The target was Replication initiator protein A from Clostridia.

Target sequence: MPKVLFTDEYKDLSAEAKLLYGLMLDRMQLSAINGWCDKNGEVFIFYTIAETSEMLGCGHDKATRLQRELEKHNLLRRKYQGKGKPAKLYVLTVPKISAESP

Starting antibody Fv, numbered sequentially along its heavy (H:) and light (L:) chains, with unprefixed residues below belonging to the target: VH: EVQLQQSGPGLVKPSQTLSLTCAISGDSVSNEDVFWNWIRQSPSRGLEWLGRTRYNGKWRNDYAVSVKSRITINPDTSKNQFSLQLNSVTPEDTAVYYCARPGPGGGRGFQIDGLDVWGQGTMVTVSS VL: QAVVTQPASVSGSPGQSITISCTGTSSDSRVMLGISWYQQHPGKAPKLIIYEVSKRASGISYRFSGSKSGNTASLTISGLQAEDEANYYCSSIYPPLSFGGGTKVTVL

A model of the two together, with the target as the first chain:
Amino acid sequence: MPKVLFTDEYKDLSAEAKLLYGLMLDRMQLSAINGWCDKNGEVFIFYTIAETSEMLGCGHDKATRLQRELEKHNLLRRKYQGKGKPAKLYVLTVPKISAESP
Amino acid sequence: EVQLQQSGPGLVKPSQTLSLTCAISGDSVSNEDVFWNWIRQSPSRGLEWLGRTRYNGKWRNDYAVSVKSRITINPDTSKNQFSLQLNSVTPEDTAVYYCARPGPGGGRGFQIDGLDVWGQGTMVTVSS
Amino acid sequence: QAVVTQPASVSGSPGQSITISCTGTSSDSRVMLGISWYQQHPGKAPKLIIYEVSKRASGISYRFSGSKSGNTASLTISGLQAEDEANYYCSSIYPPLSFGGGTKVTVL
Repeated sequence: MPKVLFTDEYKDLSAEAKLLYGLMLDRMQLSAINGWCDKNGEVFIFYTIAETSEMLGCGHDKATRLQRELEKHNLLRRKYQGKGKPAKLYVLTVPKISAESP
Repeated sequence: EVQLQQSGPGLVKPSQTLSLTCAISGDSVSNEDVFWNWIRQSPSRGLEWLGRTRYNGKWRNDYAVSVKSRITINPDTSKNQFSLQLNSVTPEDTAVYYCARPGPGGGRGFQIDGLDVWGQGTMVTVSS
Repeated sequence: QAVVTQPASVSGSPGQSITISCTGTSSDSRVMLGISWYQQHPGKAPKLIIYEVSKRASGISYRFSGSKSGNTASLTISGLQAEDEANYYCSSIYPPLSFGGGTKVTVL
């Protein structure tokens, strides 16, 4: 769990969304090791609303909101594939916490 | 249903090139969600991953360090197959060779770490 | 050098549960991130049983389960049956597709 998620920039991110981000980071590490990347070399994952509901023990609407929270905070980008394929999810890295600001 | 059918000679002389082909039905070799793998199995080394190929806008290959200097995997979109070439073989390359791809993710088209579809295997003997 | 190790053999009686271990040979935590298990009967290609440590492959009986603790992944077969007699291999995704030496399961 990145410590930057507990700074002012991410105050509006719910605790469940922070937990979901951690779960998605774990999935991204598996994808990176397996070499699952798009044509630009960017690693992606699949993580459905159904999986989110199951992993967090929540309903479909809450699972949807949690994924949208991550997108709103620039922690997740979604690319639709069409043809009944799941969306590709790109887990975005958080900025390094600034050591100092005047 | 995805199926993999292997072909190629079962006997190769030392120093020559081993050449095998894996024909795909029920899927496309250019399926962007799938890596196409070669694995071999021998009594002395067990199961050994050799390498894989994948199309995601361009062809990308990964090879095991142990064979990287001698191996080439080539996709062929027109025949919907992919091949293995292993140069400069020795008797230590004697094995059953398999092609394989990751298992289906239902409607996802993407798998994470399992090889679920395997070819029938080809016994290749390297001897004089 | 092997990335993961397995016992050479495990045996059990029909109806019992058995467990096969797959232990990393180093402390590199990436080895246990992705573990798959394969069953292989004589003369046949390997068959995927478990992927991502604990997820059953399509069509695989719930009698097969996977888990990990620390640097060891485990395959458990409950309700052992005669057809479970086979060789079982684990594999790690790191370095790419590193197979264990295999475990022969004997049903007594």

All structures and binding outcomes described here were predicted by computation, not measured.

The first round tested H:Pro102Asp in CDR-H3, where the proline had no consistent contact with the target. The variant scored below the starting design, which remained the reference. It could not be placed reliably on the target, so any explanation is tentative, but a charge may have been unwelcome near Trp36, or the loop may have missed the proline's rigidity.

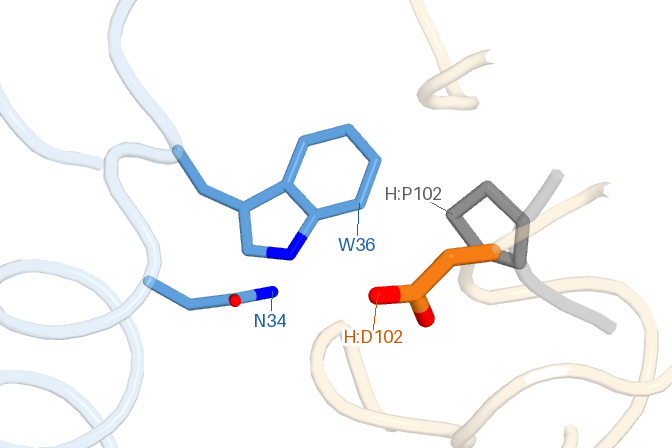
H:Pro102Asp is shown near Asn34 and Trp36, with the old side chain in gray, the new one in orange and target residues in blue. Here and below, any dashes link polar atoms that lie close in one sampled model; the discussion ignores those that don't recur across predictions.

H:Ile112Leu changed a CDR-H3 residue that rested against Leu30 in a target helix. It scored about level with the reference and was not kept. The leucine only grazed Arg27 and Leu30, and the binder shifted: H:Gln111 gained hydrogen bonds to the backbone of Phe44 and Phe46, while contacts with Gln29 and Gly35 disappeared. These gains and losses may have cancelled.

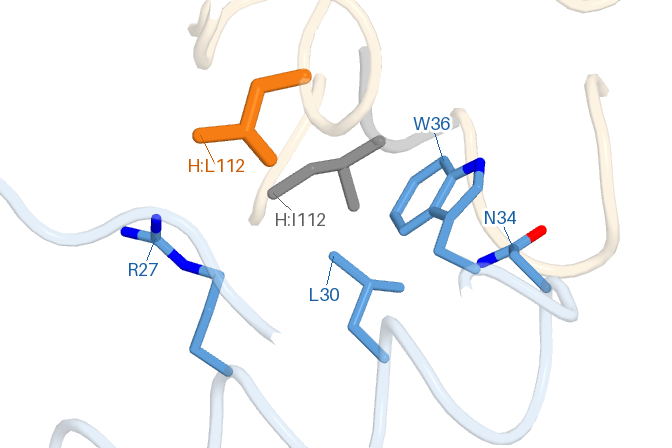
H:Ile112Leu is shown with target residues Arg27, Leu30, Asn34 and Trp36.

Next came H:Arg60Trp/L:Glu52Asp. The CDR-H2 arginine had hydrogen-bonded to the backbone of Lys39, whereas the CDR-L2 glutamate had no lasting contact. Predicted affinity was essentially unchanged, and the pair was dropped. The tryptophan lay against Cys37 and Gly41, and the aspartate stayed out of contact. The arginine's hydrogen bond therefore seemed replaceable.

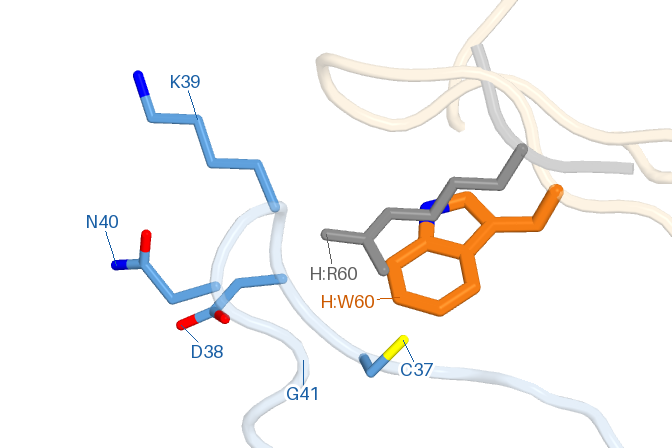
H:Arg60Trp is shown beside the target stretch from Cys37 to Gly41.

H:Asn56Arg/H:Phe110Leu combined substitutions in CDR-H2 and CDR-H3. The asparagine had hydrogen-bonded to the backbone of Cys37 and Asp38, with a further main-chain bond to Lys39; the phenylalanine had no steady partner. This variant scored far below the reference and gave no dependable binding geometry. A long arginine would struggle to reproduce asparagine's short-range bonds, making it the likelier cause, although the pairing left that open.

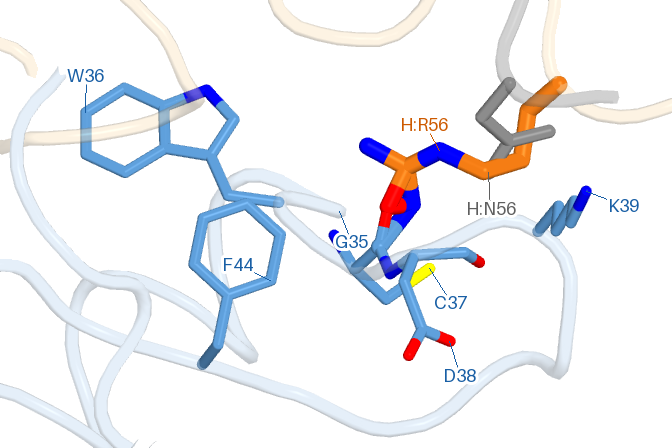
H:Asn56Arg is shown with target residues Gly35 to Lys39 and Phe44.

In H:Arg54Lys/L:Leu33Ser, the CDR-H2 arginine had bonded to the backbone of Gly35 and Cys37, and the CDR-L1 leucine had covered Gln29 and Leu30. The pair was expected to reduce affinity, and its position on the target was uncertain. Lysine keeps the charge but lacks arginine's broad hydrogen-bonding group, while serine gives up nonpolar surface. Either could have been responsible.

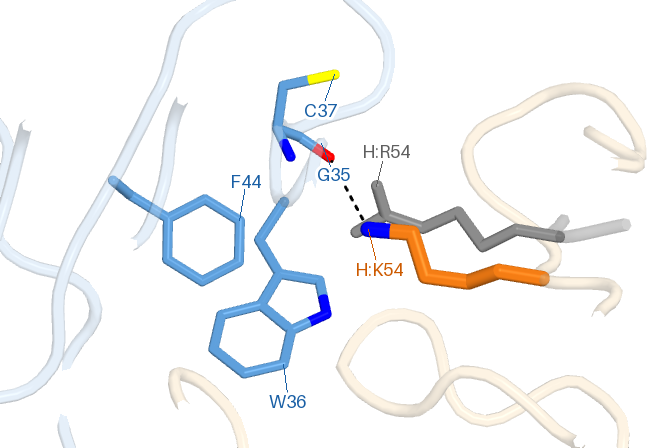
H:Arg54Lys is shown near target residues Gly35, Trp36, Cys37 and Phe44.

H:Phe35Ser replaced a CDR-H1 ring that lay against Gly35 and Trp36. The result scored below the reference, with no trustworthy model of the complex. Glycine leaves its backbone open to a flat neighbour and tryptophan offers an aromatic surface, so a small polar serine was probably a poor partner for both.

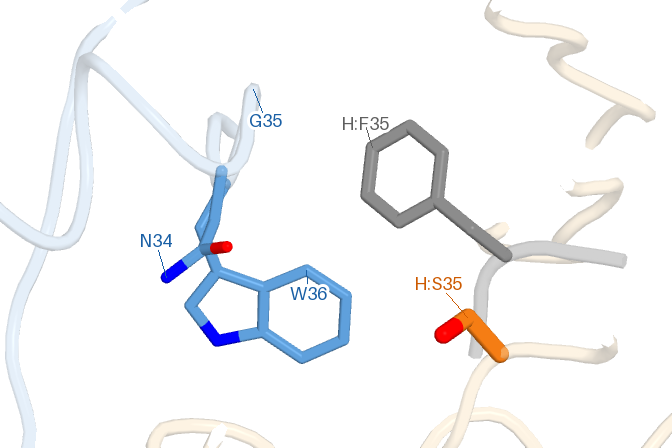
H:Phe35Ser is shown with target residues Asn34, Gly35 and Trp36.

The following round tried H:Ile112Phe/H:Asp113Gln, at CDR-H3 positions that respectively contacted Leu30 and brushed Asn34. It scored much like the reference and was set aside. The phenylalanine met Arg27, and the glutamine only skimmed Trp36. H:Gln111 gained a bond to the Phe46 backbone, but contacts from H:Phe35 to Gly35 and from L:Ile93 to Asn34 were lost, suggesting another even exchange.

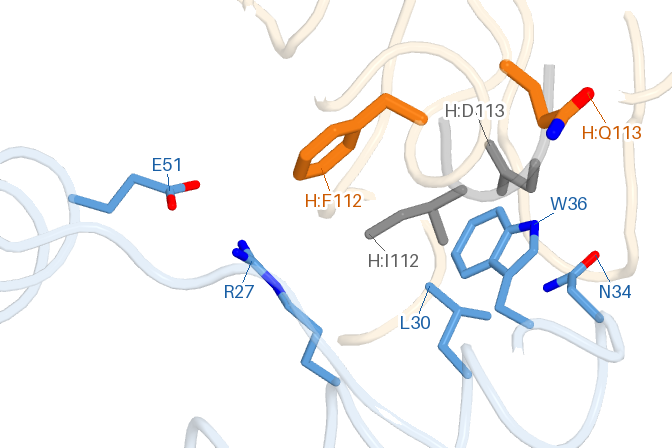
H:Ile112Phe/H:Asp113Gln is shown with target residues Arg27, Leu30, Asn34, Trp36 and Glu51.

H:Phe110Trp enlarged a CDR-H3 aromatic that had no regular target contact. No appreciable change in affinity was predicted, so the reference stood. The tryptophan reached Arg27 and Phe46, and L:Tyr94 picked up Ile33. Why these additions brought no benefit was not evident from the contacts.

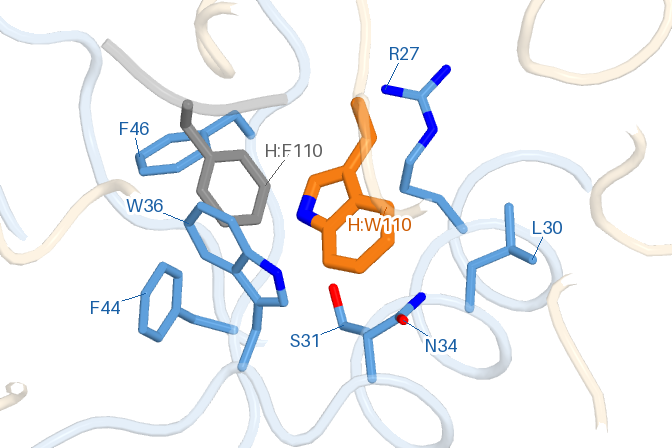
H:Phe110Trp is shown near target residues Arg27, Trp36 and Phe46, with the old binder overlaid on the new pose.

H:Pro102Trp returned to the CDR-H3 proline that lacked a steady partner. This substitution was expected to enhance affinity, and the variant became the reference. The new ring settled against Trp36, while H:Asp113 gained hydrogen bonds to Asn34 and Trp36. Given the earlier aspartate result, the position seemed to reward aromatic surface next to Trp36, and proline's rigidity was evidently not essential.

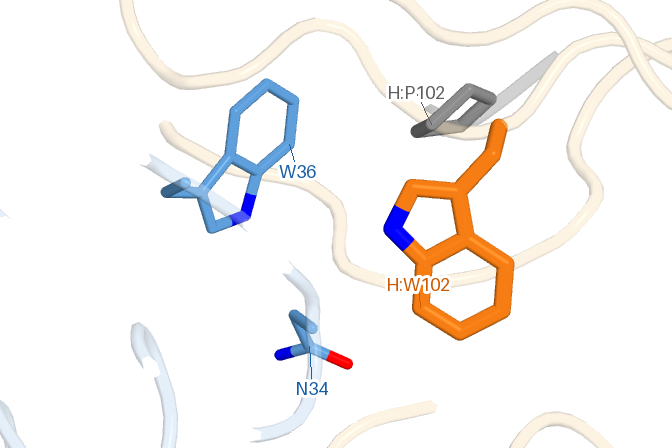
H:Pro102Trp is shown beside target residues Asn34 and Trp36.

H:Gln111Tyr/L:Tyr94Pro altered a CDR-H3 glutamine now resting on Phe46 and a CDR-L3 tyrosine touching Ile33. The pair scored below the new reference. H:Tyr111 contacted Trp36, Phe44 and Phe46, but the proline lost Ile33, and both H:Asp113 and L:Ile93 lost close packing with Asn34. A looser hold on the helix may have outweighed the added aromatic contacts.

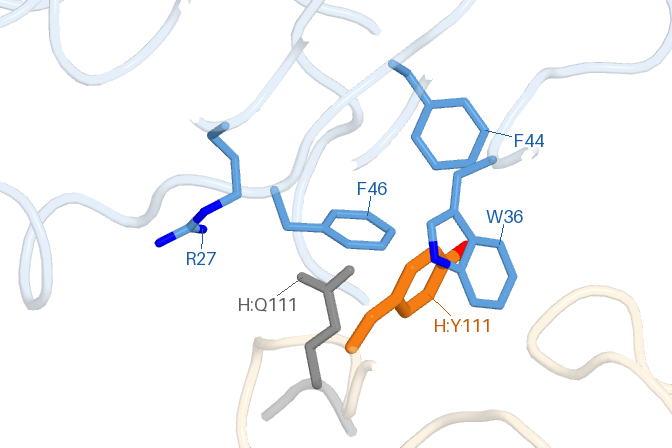
H:Gln111Tyr is shown with target residues Arg27, Trp36, Phe44 and Phe46.

The same tyrosine appeared in H:Gly107Pro/H:Gln111Tyr, replacing the glutamine on Phe46 while a glycine that brushed Pro86 also changed. A reduction in affinity was predicted. The tyrosine lay against Trp36 and Phe46 and hydrogen-bonded to Trp36, whereas the proline made no stable contact. Proline may have restricted a CDR-H3 turn that needed glycine's freedom, though its effect was not isolated.

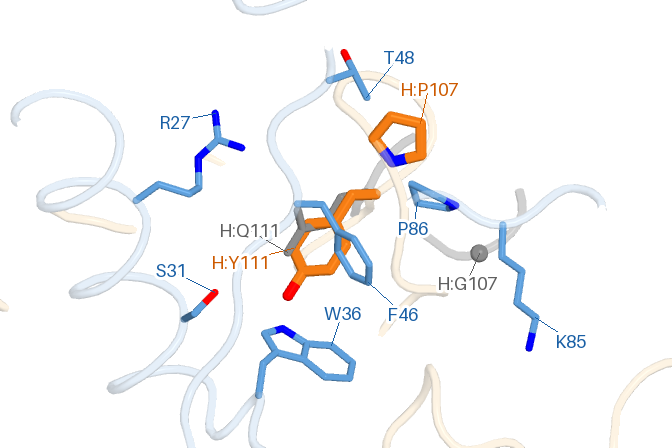
H:Gly107Pro/H:Gln111Tyr is shown near target residues Trp36, Phe46, Lys85 and Pro86.

H:Asp33Gly/H:Asp113Glu changed a CDR-H1 aspartate salt-bridged to Lys85 and the CDR-H3 aspartate bonded to Asn34 and Trp36. The variant scored on a par with the reference and was not adopted. Glutamate preserved the hydrogen bonds, and glycine lightly touched Trp36 and Phe46. H:Arg54 lost its backbone bonds, while H:Phe35 and H:Trp102 gained Asn34. The salt bridge appeared dispensable, at least with this rearrangement.

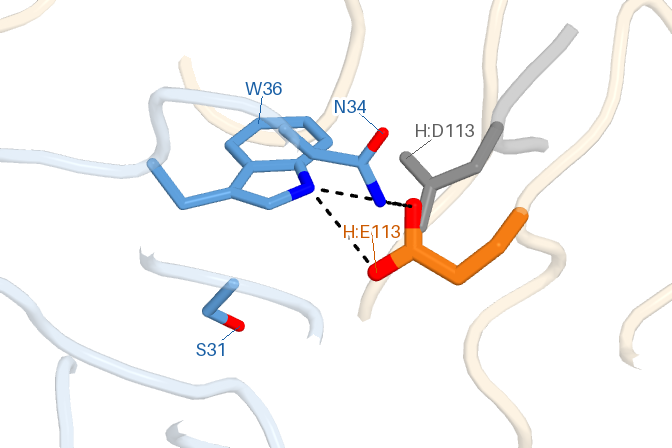
H:Asp113Glu is shown with target residues Ser31, Asn34 and Trp36.

L:Leu33Ala/L:Ile93Phe involved the CDR-L1 leucine against Gln29 and the CDR-L3 isoleucine against Ile33 and Asn34. It was expected to reduce affinity sharply. The alanine scarcely reached Leu30, while the phenylalanine spread over Leu30, Ile33 and Asn34. Meanwhile H:Trp102 lost Trp36 and H:Asp113 lost Asn34. Shrinking one helix contact and enlarging another may have displaced CDR-H3 from its partners.

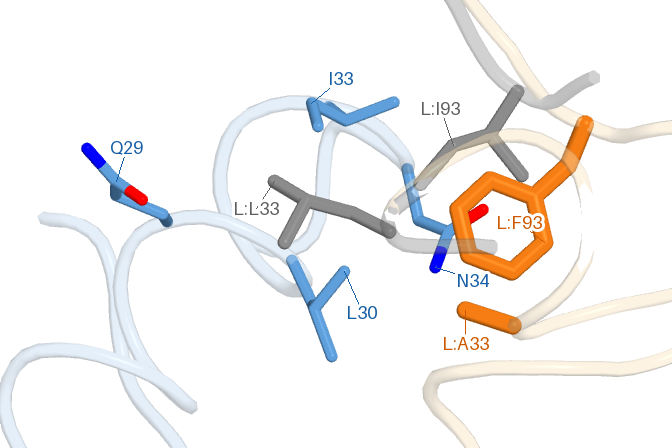
L:Leu33Ala/L:Ile93Phe is shown with target residues Gln29, Leu30, Ile33 and Asn34.

H:Asn56Phe changed only the CDR-H2 asparagine that bonded to the backbone from Cys37 to Lys39. It scored far below the reference. The ring contacted Trp36 and Cys37, but the position's hydrogen bonds were gone. Together with the arginine variant, this suggested that the exposed loop backbone needed a compact polar partner that bulk could not replace.

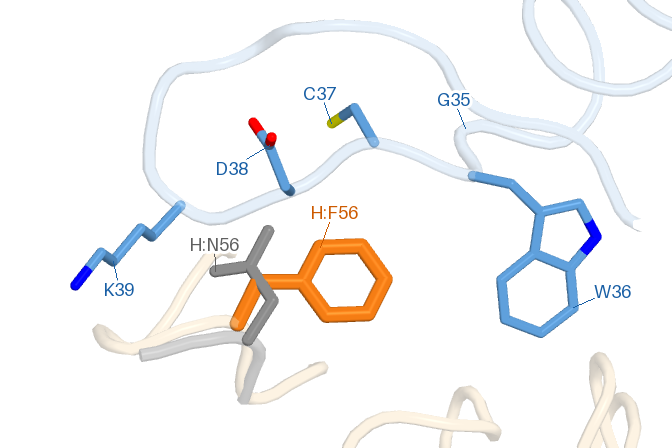
H:Asn56Phe is shown beside the target loop from Gly35 to Lys39.

In H:Arg60Asn/H:Gln111Tyr, the arginine had no persistent contact in the current reference, and the glutamine rested on Phe46. The pair scored above the reference and replaced it. The tyrosine lay against Phe46 and Pro86, while the asparagine made no steady contact; H:Arg54 lost its bond to Gly35. A ring plausibly suited those nonpolar neighbours, and the earlier losses with this tyrosine may have come from the accompanying prolines. Still, neither substitution was tested alone.

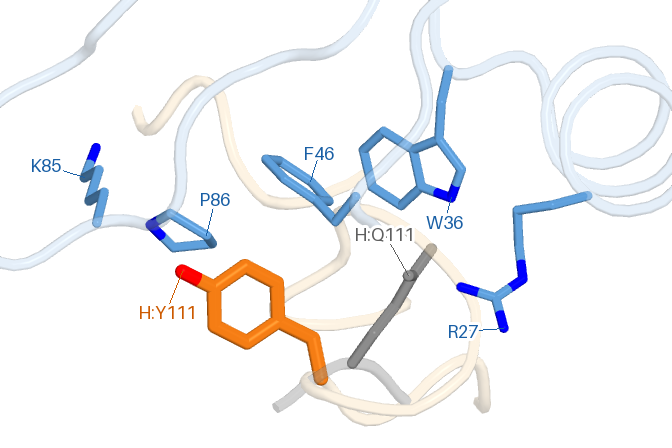
H:Gln111Tyr is shown with target residues Arg27, Trp36, Phe46, Lys85 and Pro86.

H:Phe35Val revisited the CDR-H1 ring covering Gly35 and Trp36. A large drop in affinity was predicted, and the reference was retained. Valine still touched Trp36 but no longer reached Gly35. Since serine had also lost ground, the position seemed to need the reach and flatness of a ring, beyond simple hydrophobicity.

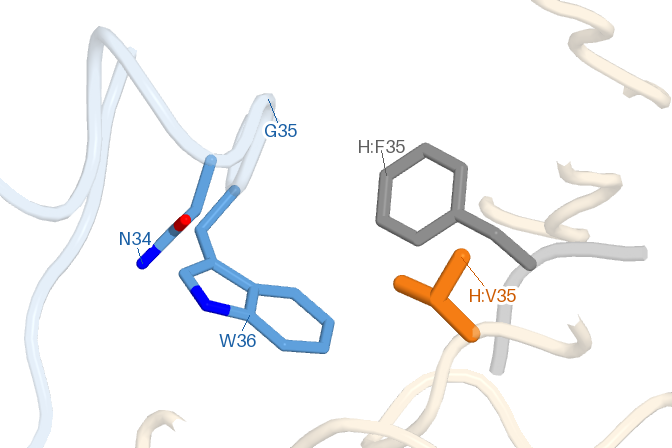
H:Phe35Val is shown with target residues Asn34, Gly35 and Trp36.

H:Gly105Asn/H:Asp113Asn changed two CDR-H3 residues with only slight contacts in this reference, the glycine with Trp36 and Phe46 and the aspartate with Asn34 and Trp36. The pair was expected to enhance affinity and was carried forward. H:Asn105 rested against Trp36, and H:Asn113 hydrogen-bonded to Asn34 and Trp36, although H:Tyr111 lost Pro86. A neutral amide may have been easier to bury than a carboxylate, but either substitution could have supplied the gain.

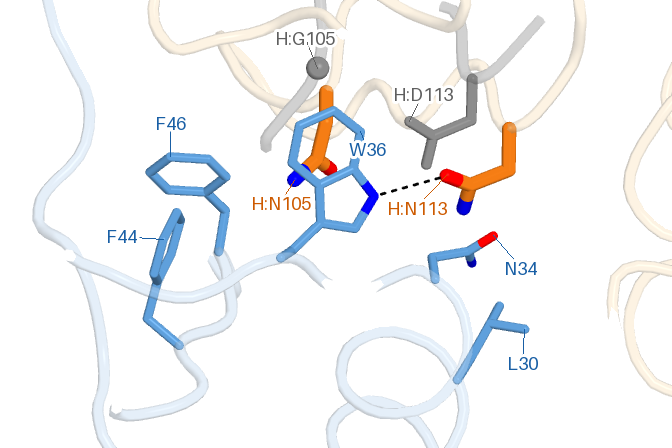
H:Gly105Asn/H:Asp113Asn is shown with target residues Leu30, Asn34, Trp36, Phe44 and Phe46.

The best design overall carried H:Arg60Asn/H:Pro102Trp/H:Gly105Asn/H:Gln111Tyr/H:Asp113Asn. It scored far above the starting design, and its interface was modelled with moderate confidence.

Final sequence: VH: EVQLQQSGPGLVKPSQTLSLTCAISGDSVSNEDVFWNWIRQSPSRGLEWLGRTRYNGKWNNDYAVSVKSRITINPDTSKNQFSLQLNSVTPEDTAVYYCARWGPNGGRGFYINGLDVWGQGTMVTVSS VL: QAVVTQPASVSGSPGQSITISCTGTSSDSRVMLGISWYQQHPGKAPKLIIYEVSKRASGISYRFSGSKSGNTASLTISGLQAEDEANYYCSSIYPPLSFGGGTKVTVL

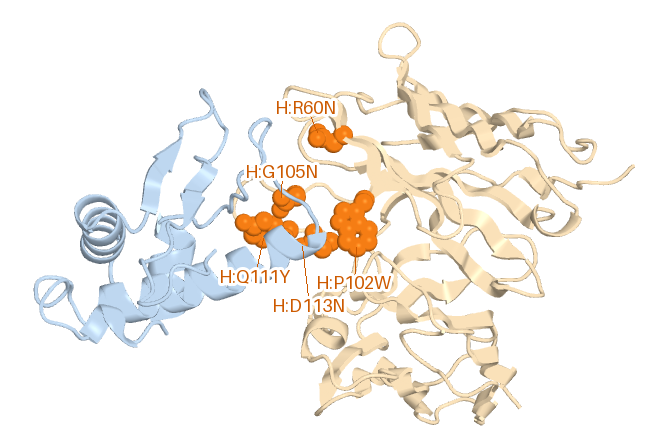
The whole final complex is shown with the target in pale blue, the binder in pale orange and side chains differing from the start as orange spheres.

The predictions favored a binder that surrounded Trp36 and hydrogen-bonded to the neighbouring loop backbone. The clearest preferences, each backed by single substitutions, were phenylalanine at H:35 over Gly35 and Trp36, tryptophan at H:102 against Trp36, and asparagine at H:56 along Cys37 to Lys39. Support from paired substitutions was less direct for arginine at H:54, tyrosine at H:111 beside Arg27 and Phe46, and asparagines at H:105 and H:113 around Asn34 and Trp36. On the helix, the models favored keeping L:Leu33 against Gln29, and L:Ile93 and L:Tyr94 against Ile33.

The changes to avoid, by these predictions, were small side chains at H:35, bulky ones at H:56 and aspartate at H:102. Prolines at H:107 and L:94, small residues at L:33 and phenylalanine at L:93 also warranted caution, having appeared only in lower-scoring pairs. Extra contacts were not enough by themselves, as the neutral results with larger rings at H:110 and H:112 illustrated.